Side-chain replacements in a nanobody against a ClpX-type ZB domain protein

The target was a ClpX-type ZB domain-containing protein from the Terrabacteria group, possibly just one domain of it. The site combined a largely hydrophobic helical face with a strand and nearby loops.

Target sequence: MTGEDLKCSFCNKQQAQVKKLIKGLEANICDECINHFTVSVERPMKIFDGYKSKCSFCGRTQRNENDIFYEKNGVYICYECLDLCRQILE

Starting nanobody (VHH): QVQLQESGGGLVQAGGSLRLSCAASGSDVSNNRMTWYRQAPGKQREWVATMYIYYITTYASSVEGRFTLSRDNAKNTVYLQMNSLKPEDTAVYYCNLYKSGREYWGQGTQVTVSS

Predicted complex (target, then binder):
């Protein structure tokens, strides 16, 4: 496997640089980014974009304008996937 | 009622690959936590990897980067692709389904990695 499979898709830290790396369909997220998204109030909520943005972890699109996706560097994680990742860390 | 059948084990040289399958009946793999464990002779059973709902997966550090989980919902089957196999990976591999506080186990499939 390439180094892309062994690093966080949001912050680019490698597996060895983080405590935990959790894999989804097309992206990975580390413990540090999970915590960042859960405590940050600065993350823009995505306004409805015609169903073009997909969660990089489960593949679903936003259902409506109130469906929170977190984004960094073109990588998306939906609320449900982020919540599951948080539960896995606990 | 819930039944799990592992397959795909065998003898392989170090550096080789195998794909294990866990076919389920009586419950959907997509709605339940699916876990692979392994046990070598004389050792305790060891967690290998877990597939959660939404295709979220986690791996033991000893296999991360070499093993990959996937599933085929139409076949109700979870796969463990094992690459870059080492003699230390030799074990009986067991599939586990967790549902509503109960665990269901398959019979296991033997993986033997020769040096």
């Amino acid at each position: 496997m390439t180094g892309e499979d062994l690093k966080c898709s949001f912050c680019n830290k490698q597996q060895a640089q983080v405590k935990k790396l959790i894999k989804g369909l097309e992206a990975n997220i580390c413990d540090e980014c999970i915590n960042h998204f859960t405590v940050s109030v600065e993350r823009p909520m995505k306004i409805f974009d015609g169903y073009k943005s997909k969660c990089s972890f489960c593949g679903r699109t936003q259902r409506n304008e109130n469906d929170i996706f977190y984004e960094k560097n073109g990588v998306y994680i939906c609320y449900e996937c982020l919540d599951l990742c948080r539960q896995i860390l606990e | 009622q819930v039944q799990l059948q592992e397959s795909g084990g065998g003898l392989v040289q170090a550096g080789g690959s195998l794909r294990l399958s866990c076919a389920a009946s009586g419950s959907d793999v997509s709605n339940n936590r699916m876990t692979w464990y392994r046990q070598a002779p004389g050792k305790q059973r060891e967690w290998v990897a877990t597939m959660y709902i939404y295709y979220i997966t986690t791996y033991a550090s000893s296999v991360e980067g070499r093993f990959t989980l996937s599933r085929d919902n139409a076949k109700n089957t979870v796969y463990l692709q094992m690459n870059s196999l080492k003699p230390e990976d030799t074990a009986v591999y067991y599939c586990n389904l967790y549902k509503s506080g109960r665990e269901y186990w398959g019979q296991g499939t033997q993986v033997t990695v020769s040096s």

Numbering is sequential along each chain. The binder's CDR2 lay against target helix residues E80, C81, L84 and I88, loop residue F57, and the stretch from K20 to L25, while binder framework residue E64 hydrogen-bonded to target Q15. All structures and binding effects here were computed, and only experiments could confirm them. Each mutant was built on, and compared with, the best design so far, called the incumbent.

1. I56E replaced an isoleucine that rested against target F57, C81 and L84. Predicted affinity fell sharply. No reliable pose emerged, plausibly because burying a carboxylate among nonpolar side chains is costly.

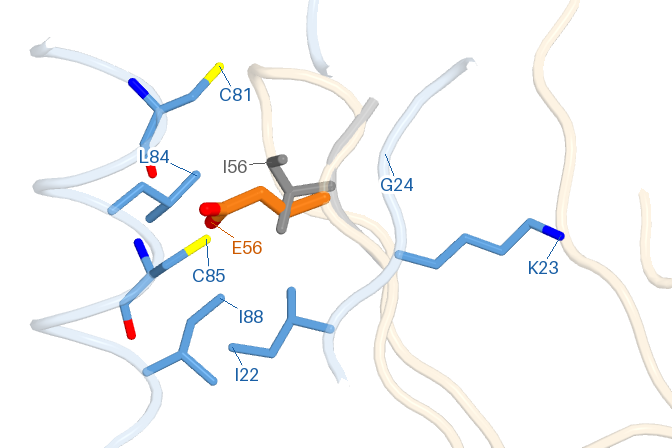
I56E overlaid on the earlier pose near target C81 and L84, with the old side chain gray, the new one orange and target residues blue. Dashes in these pictures mark polar contacts in a single prediction; a bond that most other predictions lack is treated as absent in the text.

2. Y54G/T58D removed a ring touching target E80 and C81 and a threonine touching target K20 and I22. Predicted binding was much weaker, with no dependable placement. Lost helix packing or a charge beside I22 could have been responsible.

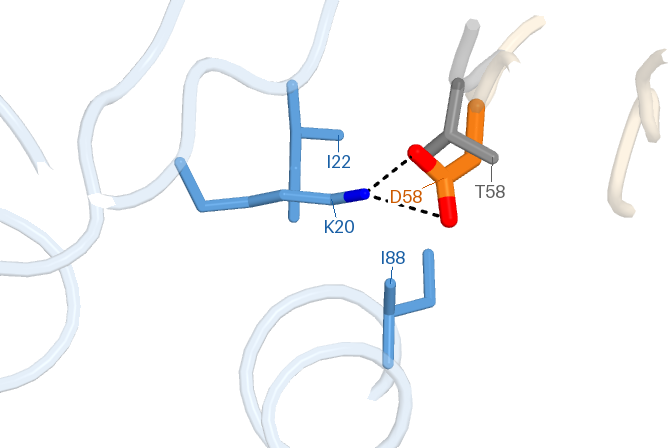
T58D beside target K20, I22 and I88.

3. Y54L/I56L put leucines where tyrosine had met target E80 and C81, and isoleucine target F57, C81 and L84. The pair was predicted to strengthen binding and became the incumbent. Binder L54 kept its partners and added L84, while L56 lost C81 but gained target I22 and I88. Leucine probably fitted this nonpolar surface better, though neither replacement was tested alone.

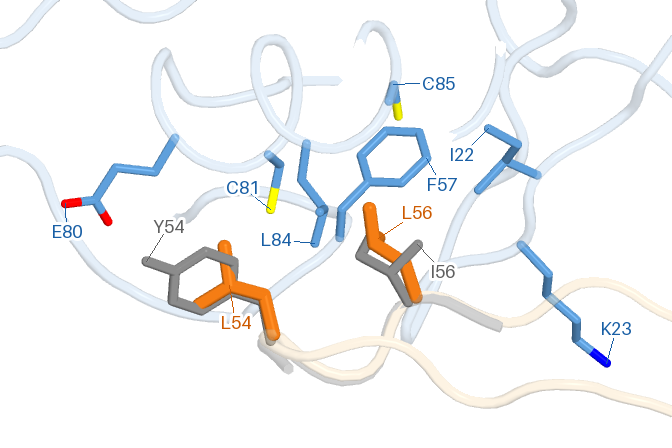
Y54L/I56L among target I22, F57, E80, C81 and L84.

4. T57W changed a residue whose backbone hydrogen-bonded to that of target K23. Predicted affinity fell steeply, and the pose became uncertain. Threonine favors an extended backbone, so it may have supported that pairing better than a bulky indole in these surroundings.

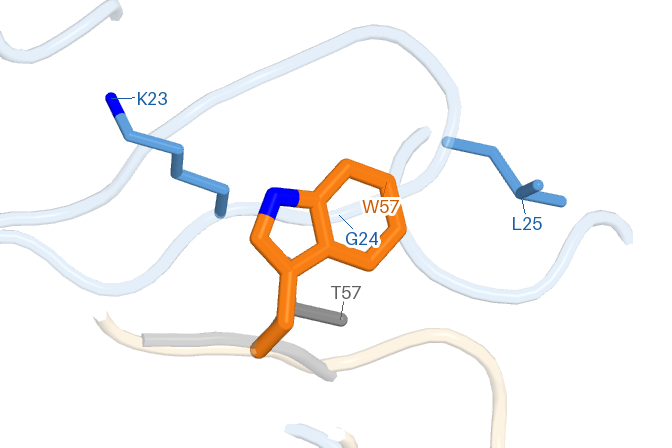
T57W near target K23, G24 and L25.

5. L56Y/T57G altered the leucine contacting target I22, F57, L84 and I88, along with the threonine paired with target K23. The mutant was predicted to weaken binding greatly. Its geometry was unresolved, but tyrosine may have crowded the patch, or glycine loosened the strand.

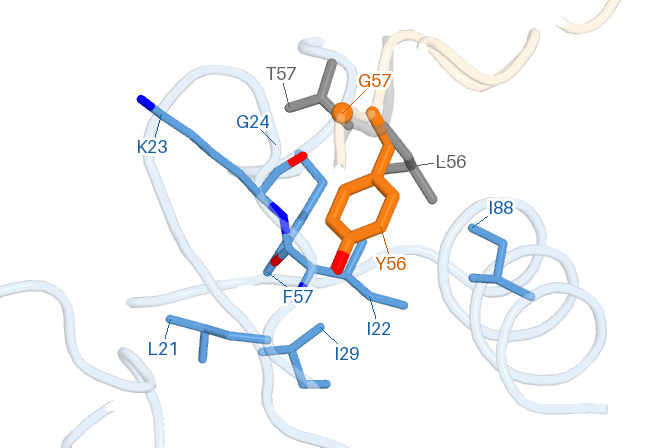
L56Y/T57G overlaid on the earlier pose near target I22, K23 and F57.

6. L56T placed a smaller, more polar residue where leucine met target I22, F57, L84 and I88. Predicted binding was far weaker, without a trustworthy pose. Threonine likely filled less space and brought a hydroxyl into greasy surroundings.

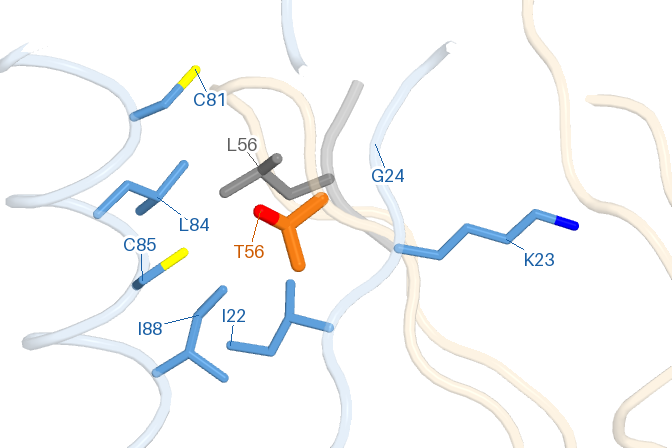
L56T superposed on the earlier pose beside target I22, L84 and I88.

7. I53P/L56V replaced an isoleucine touching target L84 and shortened the leucine lying between target I22 and the helix. Predicted affinity fell a long way, leaving no credible contacts to inspect. Proline could have distorted CDR2, and valine may have lacked reach.

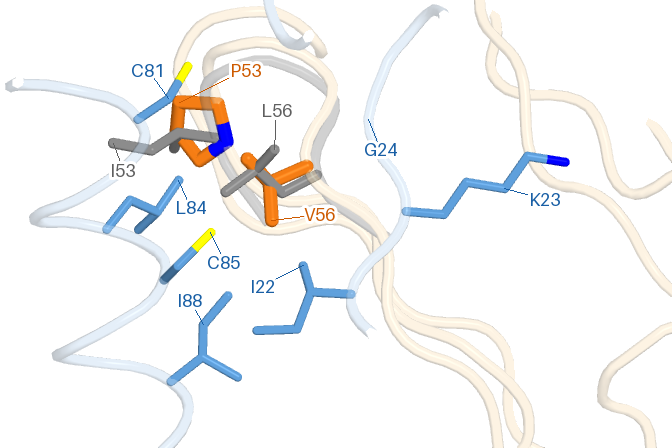
I53P/L56V with target I22, L84 and I88.

8. I53L/L54I swapped two neighboring isomers, the first touching target L84 and the second target E80, C81 and L84. Predicted binding was much weaker, and docking was uncertain. Size and hydrophobicity hardly changed, suggesting that branching mattered at one or both positions.

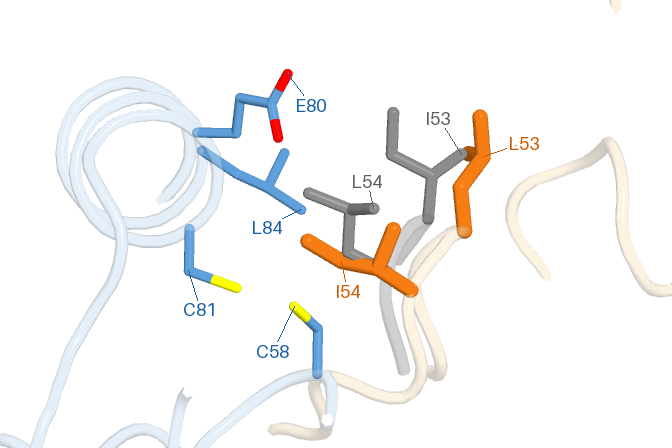
I53L/L54I near target C58, E80, C81 and L84.

9. Y55G removed a ring that leaned on target L25. Predicted affinity rose, and this mutant became the incumbent. Binder G55 only grazed target K23, and binder L56 lost its contact with I88, so the contacts did not explain the gain. Glycine perhaps allowed a more relaxed turn.

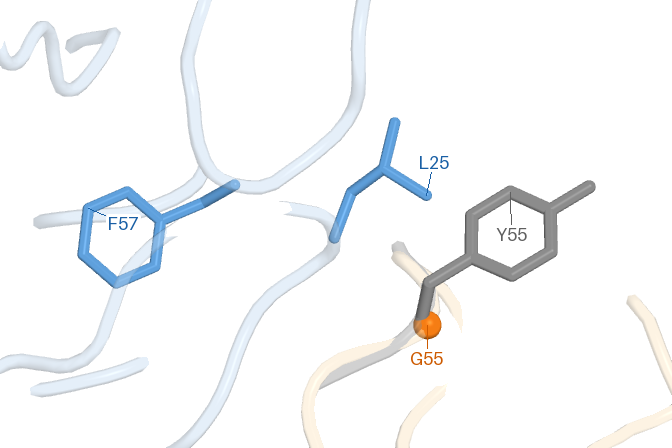
Y55G beside target L25 and F57.

10. T57W, now alongside binder G55, replaced the threonine that paired with the backbone of target K23. It was predicted to weaken binding severely. No convincing complex formed in the model, so removing the nearby tyrosine was apparently not enough to accommodate tryptophan.

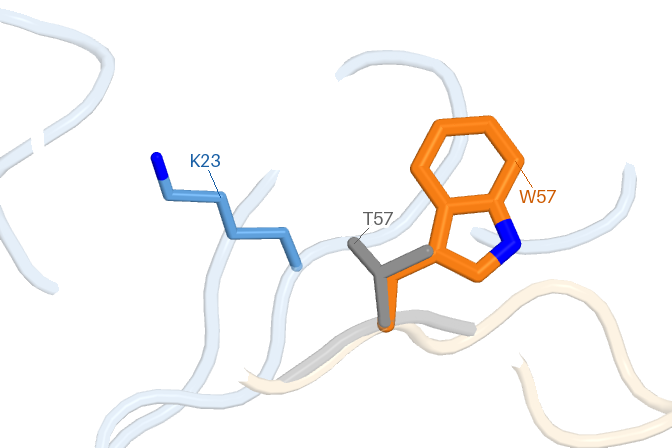
T57W overlaid on the earlier pose at target K23.

11. L56V/T58L changed the leucine against target I22, F57 and L84 and the threonine against target K20 and I22. Predicted affinity fell heavily, with no reliable pose. Valine may have left a gap, or the larger residue at 58 may have fitted poorly along the strand.

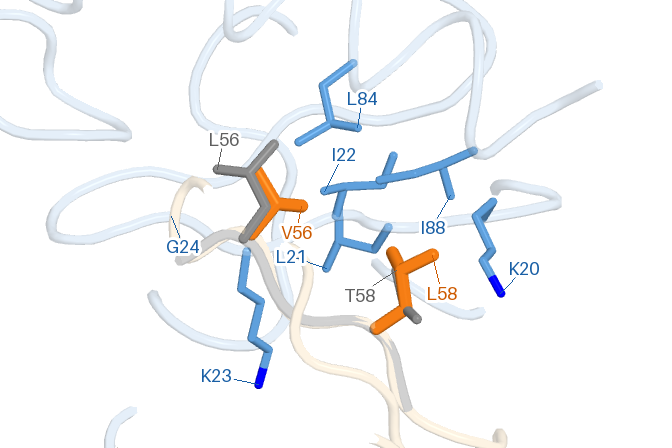
L56V/T58L superposed on the earlier pose near target K20, I22 and L84.

12. T58I/R102T replaced the threonine on target K20 and I22, plus a CDR3 arginine with no lasting target contact. Predicted binding was far weaker and placement doubtful. Isoleucine kept threonine's branching but traded its hydroxyl for bulk, which may have mattered, although an indirect CDR3 effect remained possible.

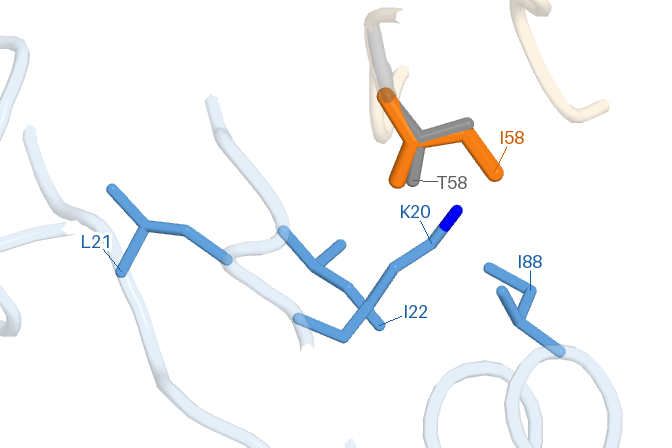
T58I overlaid on the earlier pose beside target K20, L21 and I22.

13. L54G/E103D removed the side chain covering target E80, C81 and L84 and shortened a CDR3 glutamate without a consistent target partner. The pair was predicted to weaken binding greatly and gave no dependable pose. Lost helix packing seemed the likelier cause, though it was not isolated.

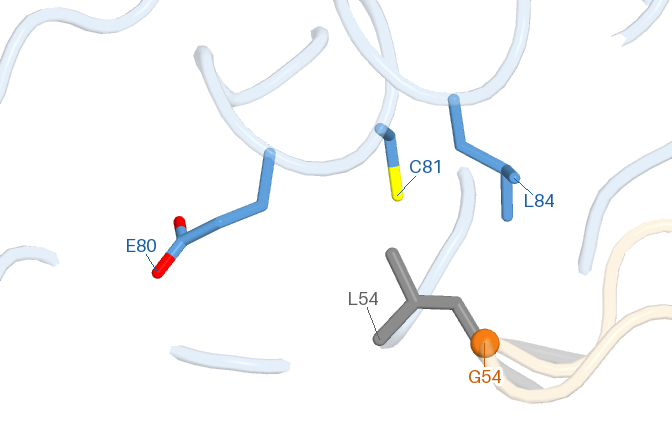
L54G laid over the earlier pose at target E80, C81 and L84.

14. Y52F/T57A took the hydroxyl from a tyrosine resting on target L84 and I88 and trimmed the threonine paired with target K23. Predicted affinity fell sharply. Both ring packing and backbone bonding remained chemically possible, and without a reliable pose the cause was unclear.

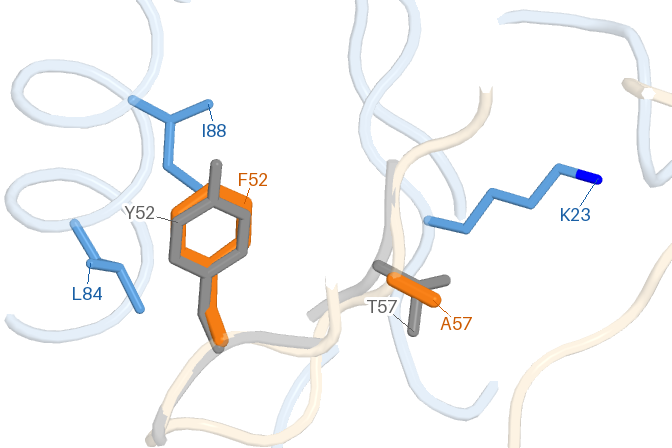
Y52F/T57A overlaid on the earlier pose near target K23, L84 and I88.

15. Y52L/L54Y exchanged the tyrosine on target L84 and I88 with the leucine on target E80, C81 and L84. Predicted binding was much weaker, with the arrangement unresolved. Binder Y54 had been accommodated in the starting design, which cast some suspicion on losing the ring at 52.

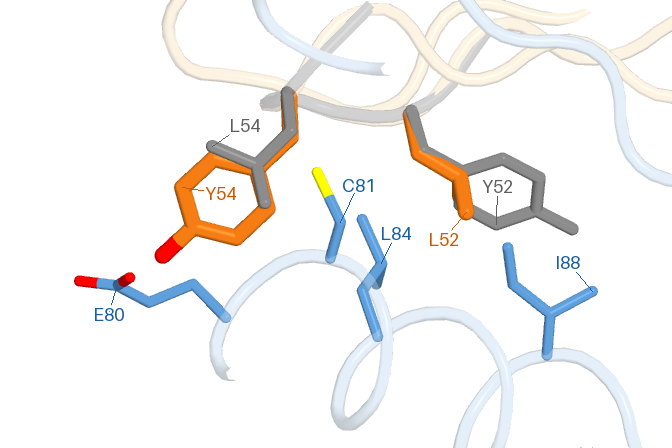
Y52L/L54Y superposed on the earlier pose along target E80, C81, L84 and I88.

16. L56E introduced an acid where leucine touched target I22, F57 and L84. Predicted affinity fell steeply, and no credible pose remained. As with the first mutant, the likely cost was stripping water from a charge in a hydrophobic patch.

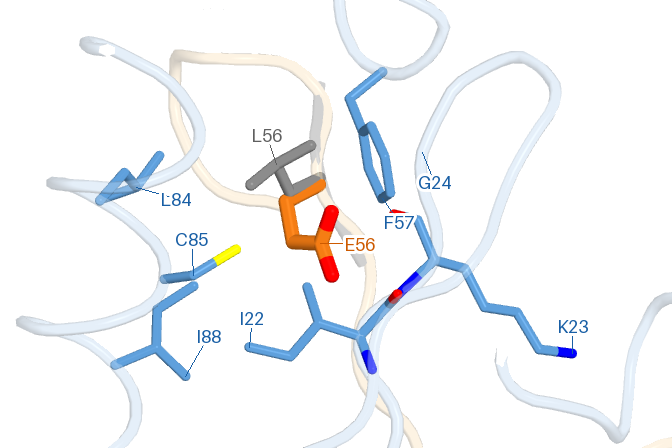
L56E overlaid on the earlier pose among target I22, F57 and L84.

17. T57W/Y59E changed two partners of target K23: the threonine bonded to its backbone and a tyrosine lying against it. Predicted binding was stronger, making this the incumbent. Binder W57 kept the backbone hydrogen bond and also packed against K23, binder E59 formed a salt bridge with that lysine, and binder L56 picked up target C81. T57W alone had fared badly on the same incumbent, so Y59E made the difference when tryptophan was present. Perhaps it freed room for the indole while holding the lysine's charged tip. Y59E was never tested alone, so whether tryptophan added anything remained open.

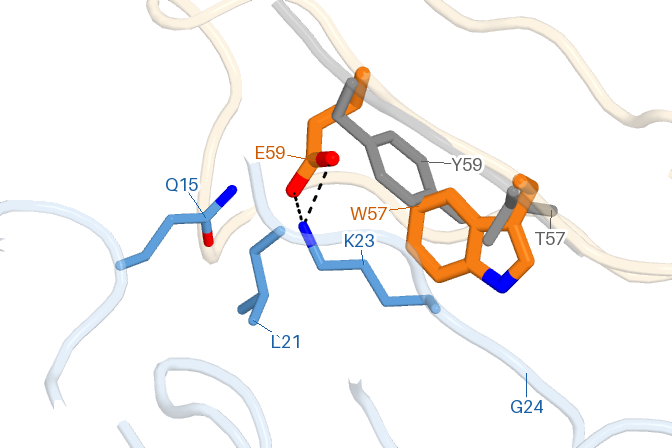
T57W/Y59E with target Q15, L21, K23 and G24.

The best design overall carried Y54L/Y55G/I56L/T57W/Y59E. Its predicted binding was far stronger than that of the start, and its interface was modelled with confidence.

Final sequence: QVQLQESGGGLVQAGGSLRLSCAASGSDVSNNRMTWYRQAPGKQREWVATMYILGLWTEASSVEGRFTLSRDNAKNTVYLQMNSLKPEDTAVYYCNLYKSGREYWGQGTQVTVSS

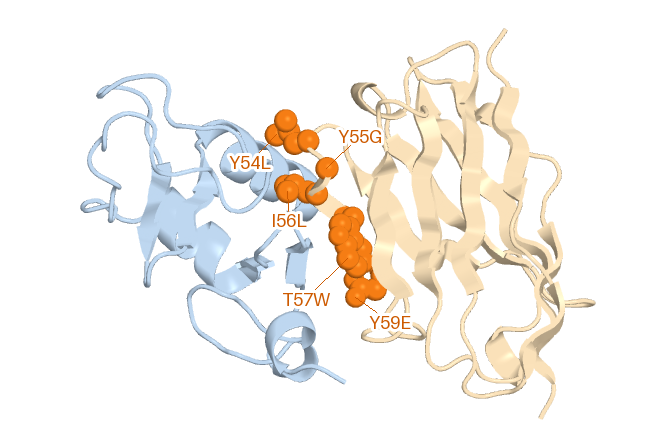
The final complex, with the target pale blue, the binder pale orange and side chains that differ from the start as orange spheres.

For this target, the predictions favored closely fitted hydrophobic side chains in CDR2: Y52 on target L84 and I88, L54 on target E80, C81 and L84, and L56 among target I22, F57, C81 and L84. Glycine was preferred to tyrosine at binder position 55. Along the strand, they favored a backbone hydrogen bond from position 57 to target K23, with binder W57 and E59 together engaging that lysine. Binder T58 stayed on target K20 and I22, and E64, never varied, stayed on target Q15.

The predictions argued most directly against glutamate or threonine at binder position 56, and against W57 without E59. Glycine or isoleucine at 54, valine or tyrosine at 56, very small residues at 57, and replacements at 52, 53 or 58 also looked unfavorable, but were seen only in double mutants.